The binder, a nanobody, covered a patch on an oxidoreductase-like domain-containing protein from Comamonadaceae, made up of the target's N-terminal loop and the face of a neighbouring helix.

Target sequence: MNPAVLRLQPLASLREARQCFAALQASASARQISLREPPAAPTTCCGRGCNGCVWEGFFAAAMYWQECALEALQS

Starting nanobody: QVQLQESGGGLVQAGGSLRLSCAASEHSSTIFAVGWFRQAPGKEREFVAAIRRYTGRTYYADSVKGRFTISRDNAKRTQYLQMSSLKPEDTAVYYCAASTVISGIRSAERYAYWGQGTQVTVSS

Computed backbone of the complex, before any changes:
């Protein structure tokens, strides 16, 4: 990943989120930059399927985390 | 394509307050920050303030820190610049802008989308 031109990646699935977390954690580790832990995926559905209210919270937290990680990597 | 529309500019007396608004025409998942720049006649465009999309972290030029506040209303796709304790040197055209990259939040060249500008005039 080229840290000079860092772009926000939309996350629409758990797979995409996990790939994003792993890529940014690897980049940070290579540069000895400490990142907070990414959000944990929910283990319980709220009765509306796994795309319900708990998953909306997870993806919002994932985008927040990604922005923090990208900011840390640019410095 | 995202289009930005500024509003709220005008004439105000020194010491007064004014709130600028910047509305986006559509949602874009690639926008990283929304900010304000200003340009007075005969001067280069300068950074005023910016806010990050997801963390909400704010950034200000030293000349406006403590007087201006940037905020957002994500439900309306709108961000605001509250200007207080206005001075004649704040007179300029104010531009809303949006960035798709993380770096250079204070640098105009990093902003991909621009509004048309709104005039703010602060009289004695």
């Amino acid at each position: 990943m080229n840290p000079a031109v860092l772009r926000l990646q939309p996350l629409a699935s758990l797979r995409e989120a996990r790939q994003c977390f792993a890529a940014l954690q690897a980049s940070a580790s290579a540069r000895q930059i400490s990142l907070r832990e990414p959000p944990a995926a929910p283990t319980t559905c709220c009765g509306r399927g796994c795309n319900g209210c708990v998953w909306e919270g997870f993806f919002a937290a994932a985008m927040y985390w990604q922005e923090c990680a990208l900011e840390a990597l640019q410095s | 394509q995202v289009q930005l529309q500024e509003s709220g500019g005008g004439l105000v007396q020194a010491g007064g307050s004014l709130r600028l608004s910047c509305a986006a025409s559509e949602h874009s998942s690639t926008i990283f920050a929304v900010g304000w720049f200003r340009q007075a006649p005969g001067k280069e465009r300068e950074f005023v303030a910016a806010i990050r999309r997801y963390t909400g972290r704010t950034y200000y030029a030293d000349s406006v820190k403590g007087r201006f506040t940037i905020s957002r209303d994500n439900a309306k796709r709108t961000q605001y610049l509250q200007m207080s304790s206005l001075k004649p040197e704040d007179t300029a055209v104010y531009y809303c802008a949006a960035s798709t990259v993380i770096s250079g939040i204070r640098s105009a060249e990093r902003y991909a989308y621009w509004g048309q500008g709104t005039q703010v005039t602060v009289s004695s």

All structures and binding effects described here were predicted, and none was measured. Numbering runs sequentially along each chain rather than following an antibody scheme.

At the start, the binder's CDR2 lay against the helix around target E67 and E71, CDR3 ran along target A4 to R7, and F32 of CDR1 spanned loop and helix. Each variant was built on the incumbent, the best design so far. Changes always refer to the binder.

## Variant 1

The F32Y, R53L, T100L variant was scored against the starting design, and its predicted binding was far worse. Binder F32 had packed against target R7, L8, E67 and L70, T100 had hydrogen-bonded to R7, and R53 had only grazed E67. No reliable pose emerged, so the cause stayed open.

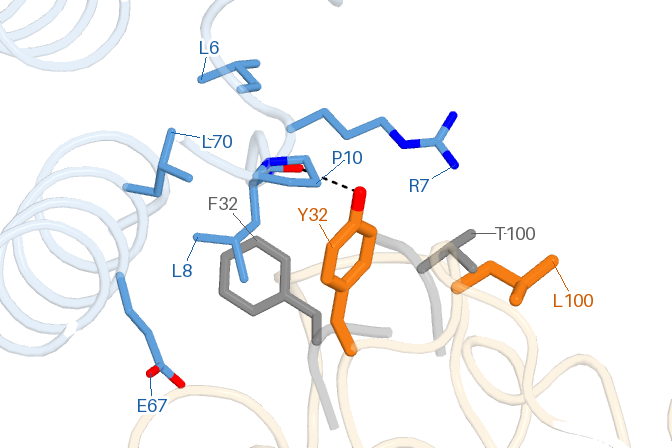
F32Y and T100L near target R7, L8, E67 and L70, with old side chains gray, new ones orange and target residues blue. Dashes in these pictures mark polar contacts in a single prediction; only those that persist from model to model count as bonds in the text.

## Variant 2

Following R52K, R57W and V101L, the target was expected to be bound less well than by the incumbent. Both binder arginines had formed salt bridges with target E71, and V101 had rested on target R7. The new pose was uncertain, but removing one positive charge and reshaping the other plausibly weakened the hold on that glutamate.

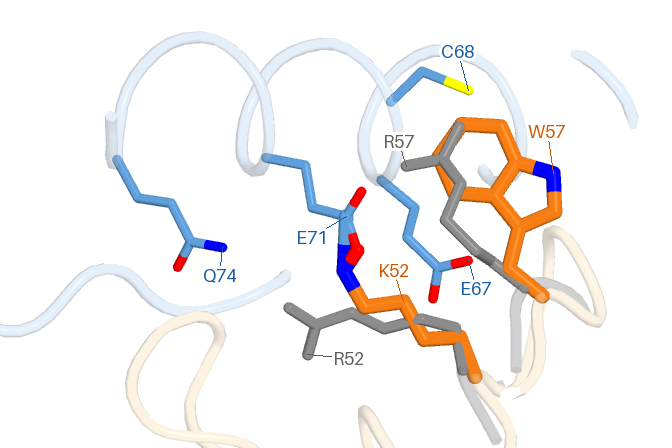
R52K and R57W beside target E67 and E71.

## Variant 3

With F32V, R57K and T100Q, modelled binding appeared unaffected, and the incumbent stayed. Binder K57 kept the salt bridge to target E71. The smaller V32 retained only target L8 and E67, Q100 lost the hydrogen bond to R7, and binder S29 left target P10. Those lost contacts were apparently dispensable.

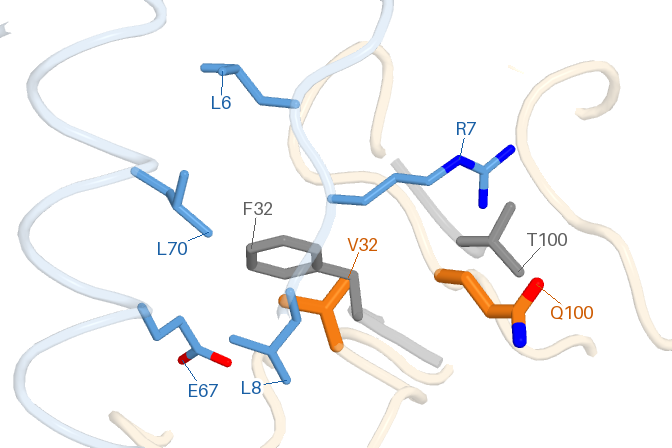
F32V and T100Q near target R7, L8, E67 and L70.

## Variant 4

The T55I, R57K variant was predicted to bind worse than the incumbent. Binder T55 had packed on target Y64 and hydrogen-bonded to E67 through both backbone and side chain. The complex could not be modelled reliably, but since R57K had just been tolerated, suspicion fell on isoleucine, which is bulkier than threonine and lacks its hydroxyl.

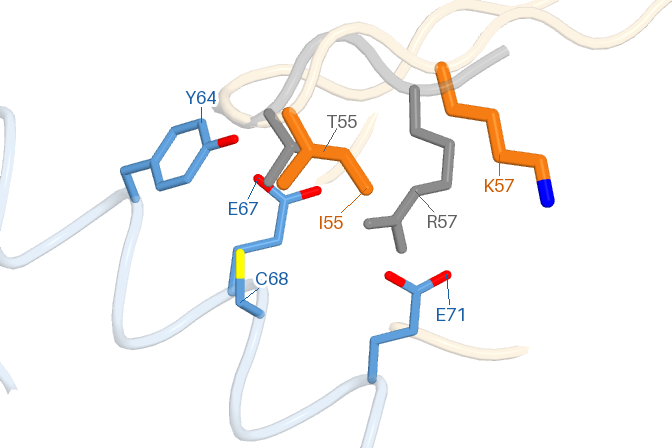
T55I and R57K beside target Y64, E67 and E71.

## Variant 5

After R53F, Y59R and T100V, the target was expected to be held more weakly. Binder Y59 had hydrogen-bonded to target E71, and T100 to R7, while R53 made little contact. Arginine could in principle pair with E71, but no dependable pose showed this, and the loss could not be assigned.

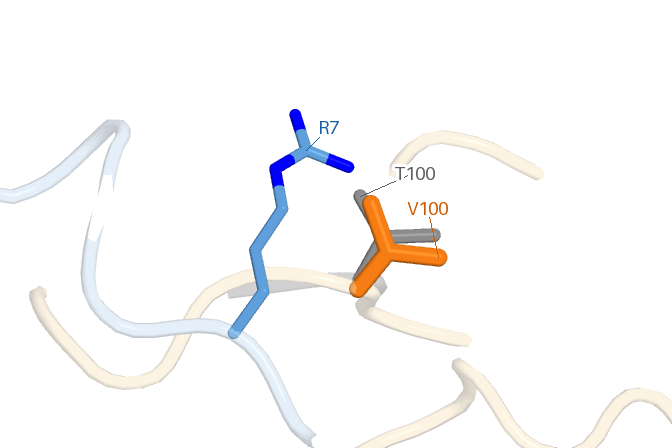
T100V next to target R7.

## Variant 6

In the presence of T100L, S103R and R110Y, computed binding appeared unchanged, so none was kept. Binder L100 and R103 only brushed the target, giving up hydrogen bonds to its R7 and the backbone of A4, and F32 also left R7. Position 110 made no steady contact either way. Tolerance of T100L suggested that F32Y or R53L had hurt variant 1.

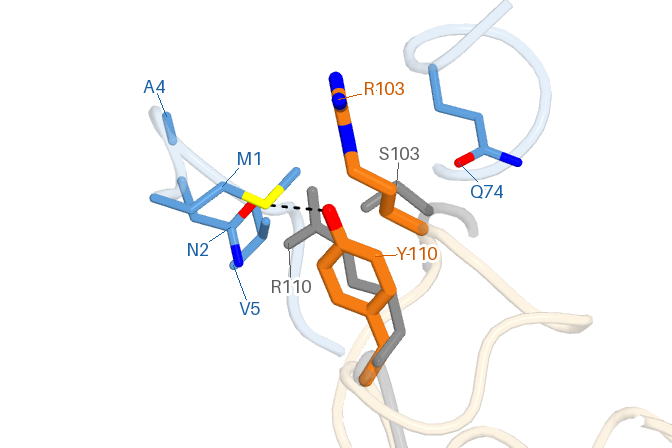
S103R and R110Y near target A4, V5 and Q74.

## Variant 7

The Y54W, T55V, I102P variant was judged far worse in predicted binding. Binder Y54 had packed on target L8, M63 and E67, and I102 had shared a backbone hydrogen bond with L6 while touching L70, E71 and Q74. The new arrangement was unresolved. Proline lacks a backbone NH and valine lacks the hydroxyl of T55, so hydrogen bonds may have suffered on both sides.

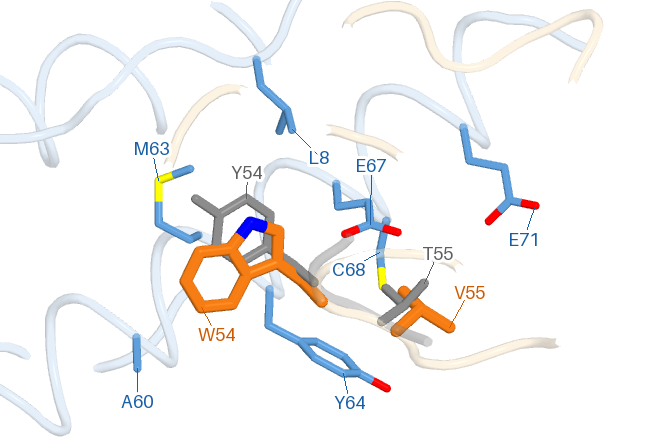
Y54W and T55V among target L8, M63, Y64 and E67.

## Variant 8

Following I31D, T100W and A112D, the target was predicted to be bound far better, and this variant became the incumbent. In CDR3, W100 traded the hydrogen bond to target R7 for packing and a backbone-to-backbone hydrogen bond with L8. Binder position 112, previously without steady contact, now formed a salt bridge with R7, while D31 stayed peripheral.

Elsewhere, binder Y54 gained target Y64 and R53 gained a backbone hydrogen bond to E67, while F32 left R7 and L8, and S29 left P10. Pairing the target loop's backbone and its charge together was a plausible explanation, though no change was isolated.

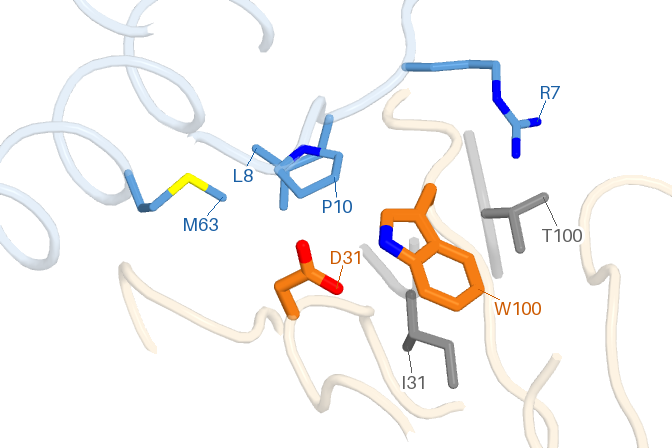
T100W and I31D near target R7, L8, P10 and M63.

## Variant 9

With Y54L, T55V and R110V, modelled binding appeared greatly diminished, and no pose was trustworthy. Binder Y54 had bridged target L8 and helix residues M63, Y64 and E67, a span that leucine would probably cover poorly. Valine again removed the hydroxyl of binder T55 beside target E67. Binder R110 had merely grazed target V5.

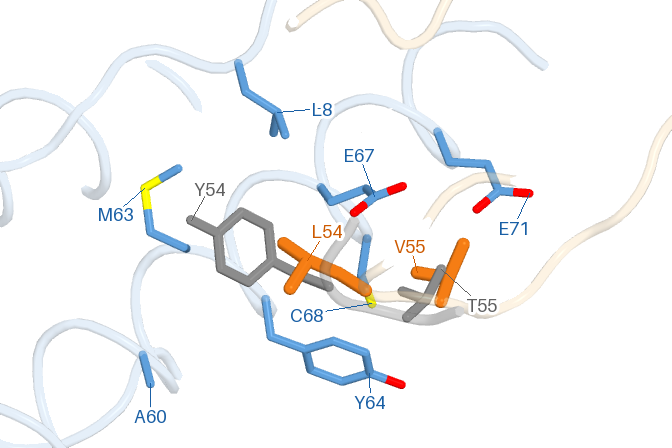
Y54L and T55V among target L8, M63, Y64 and E67.

## Variant 10

The Y54K, V101R variant scored far worse than the incumbent in predicted binding. Its contacts could not be established. Lysine would put a charge where the binder's ring had met target L8, M63 and Y64, and arginine at 101 might repel target R7, against which valine had packed.

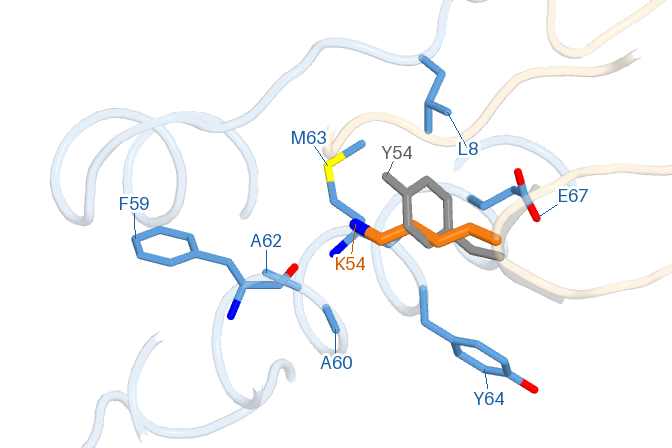
Y54K near target L8, M63, Y64 and E67, with the variant laid onto the earlier design's pose.

## Variant 11

After Y54L, V101P and D112N, the target was expected to be bound far less well. No convincing complex was obtained. The changes removed the binder's ring at 54, constrained the CDR3 backbone beside target R7, and neutralised that arginine's salt-bridge partner. Any of these could have contributed.

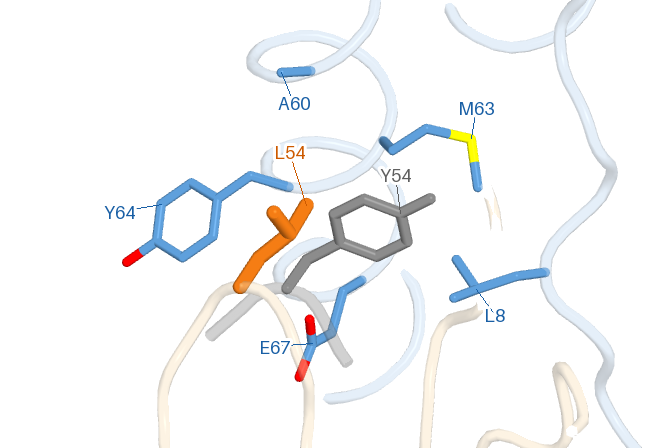
Y54L beside target L8, M63, Y64 and E67.

## Variant 12

In the presence of D31L and I102Y, computed binding appeared sharply reduced. Binder D31 had touched the target only lightly, whereas I102 had sat between its L6, L70, E71 and Q74. A large, polar-tipped ring may not have fitted there, although the pose was too uncertain to tell.

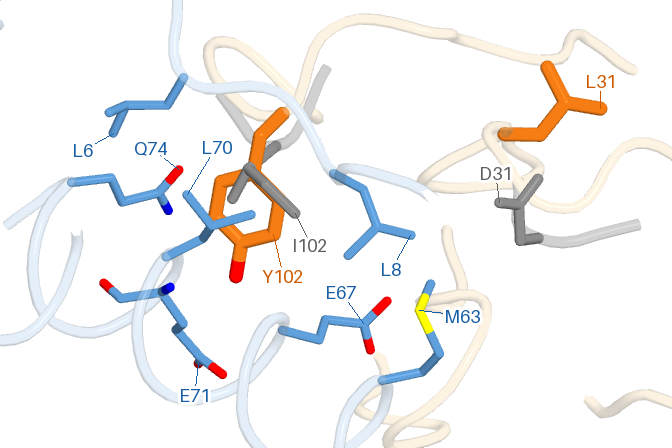
I102Y and D31L near target L6, L8, L70 and E71.

## Variant 13

The S28T, R57H, S103N variant was predicted to bind better and replaced the incumbent. Binder R57 and S103 had by then retained only glancing contacts. H57 hydrogen-bonded to target E71, while N103 hydrogen-bonded to the backbone of target A4 and L6 and packed on V5 and L6. An amide can both donate and accept hydrogen bonds, which probably suited this exposed backbone.

Binder T28 made no steady contact, T55 gained target C68, and R53 lost its bond to E67. The improvement belonged to the changes jointly.

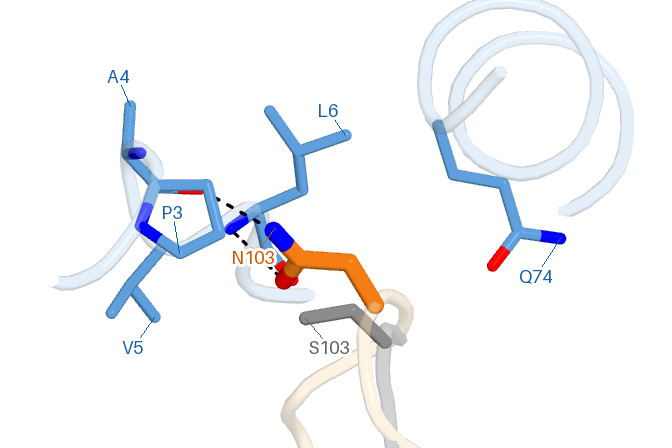
S103N alongside target A4, V5 and L6.

## Variant 14

Following R52G, I102L and N103F, the target was expected to be held far more weakly. Glycine removed the side chain that had salt-bridged target E71, and phenylalanine lacked the amide suited to target A4 and L6. With no reliable pose, the effect of the subtler I102L, between target L6 and L70, remained unknown.

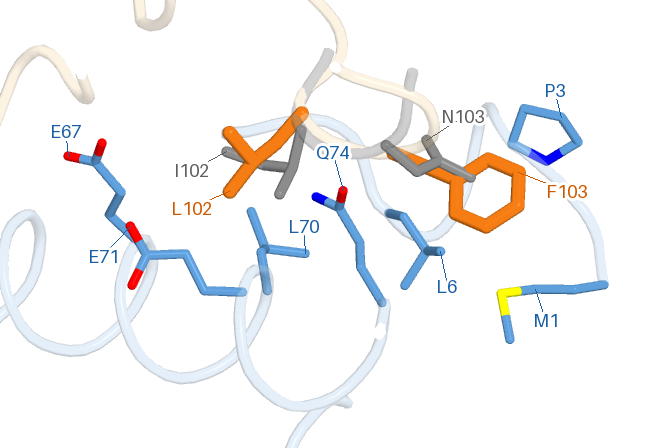
I102L and N103F near target P3, L6, L70 and E71.

## Variant 15

With T55S, Y59R and V101P, modelled binding appeared much weaker, and the pose was unresolved. Serine kept the hydroxyl of binder T55 but dropped a methyl group that may have aided packing on target Y64, E67 and C68. Y59R and V101P, both seen in earlier losses, replaced a hydrogen-bond partner of target E71 and a packing partner of V5 and R7.

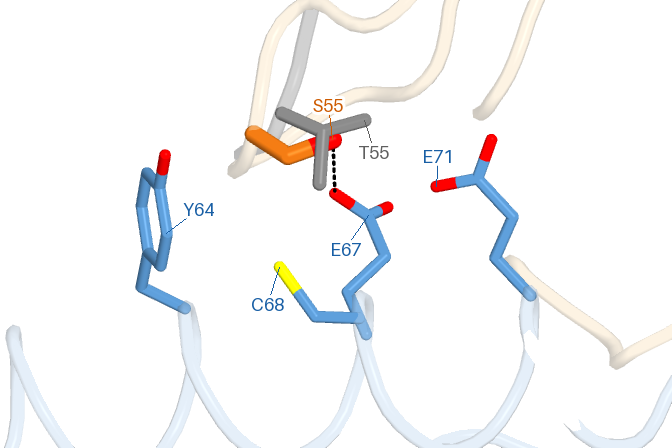
T55S beside target Y64, E67, C68 and E71.

## Variant 16

The N103H, D112S variant was judged far worse in predicted binding, and gave no dependable structure. Serine could not supply the binder's salt bridge to target R7, and histidine might not reproduce the asparagine's bonds to the backbone of A4 and L6. Their separate effects were unknown.

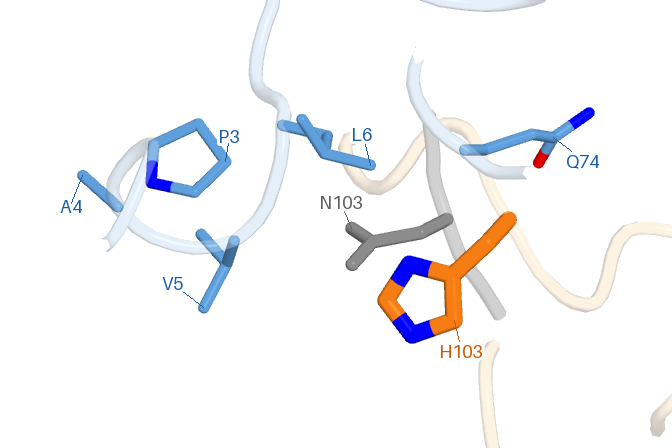
N103H alongside target A4, V5 and L6.

## Variant 17

After G104R and R110Y, the target was predicted to be bound better, and both changes were kept. Binder G104 had only brushed target Q74, whereas R104 hydrogen-bonded to the backbone of P3. Binder Y110 packed on target V5, which R110 had just skimmed. R110Y had made no steady contact in variant 6, so its packing probably depended on the surrounding changes.

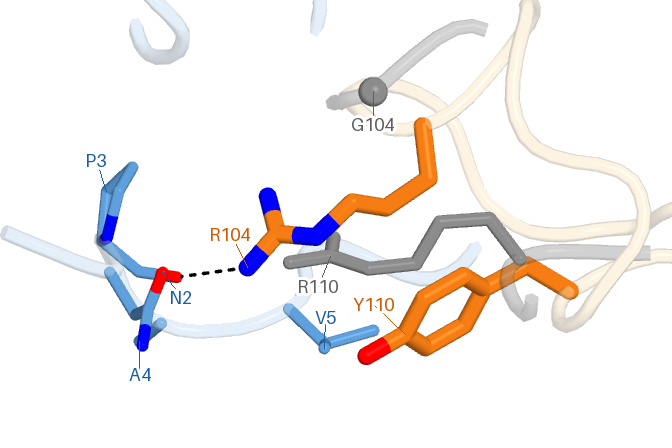
G104R and R110Y near target P3, A4 and V5.

## What the predictions favored

Variant 17 was the best design overall, with a confidently modelled interface and far better predicted binding than the start. It carried S28T, I31D, R57H, T100W, S103N, G104R, R110Y and A112D.

Final nanobody: QVQLQESGGGLVQAGGSLRLSCAASEHTSTDFAVGWFRQAPGKEREFVAAIRRYTGHTYYADSVKGRFTISRDNAKRTQYLQMSSLKPEDTAVYYCAASWVINRIRSAEYYDYWGQGTQVTVSS

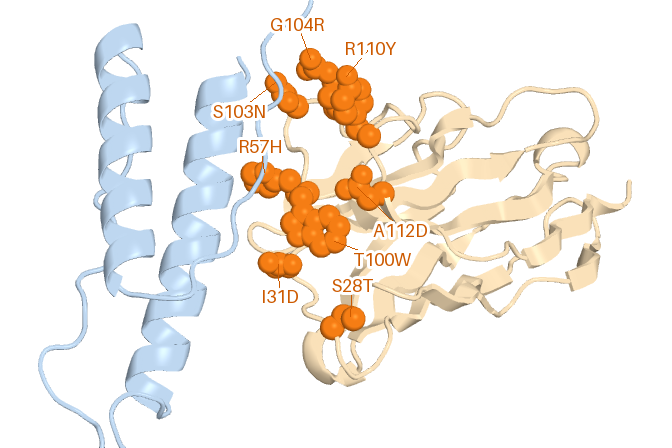
The final complex, with the target pale blue, the binder pale orange and side chains that differ from the start as orange spheres.

On the target's helix, the predictions favored a positive charge and hydrogen-bond donors around E71, supplied by binder R52, H57 and Y59. They also favored tyrosine at 54 across target L8, M63 and Y64, and a small, hydroxyl-bearing threonine at 55 beside E67.

Along the target's loop, they favored backbone pairing from binder W100 and I102 to L8 and L6, with the isoleucine also packing on L70. Polar N103 and R104 met the target's backbone, V101 and Y110 covered its V5, and an acid at 112 paired with R7.

Variants that replaced binder R52, Y54, T55, Y59, V101 or I102, put proline in CDR3, or removed the D112 charge were all predicted to bind worse. Because changes always came in groups, these were patterns to avoid rather than proven single-residue effects.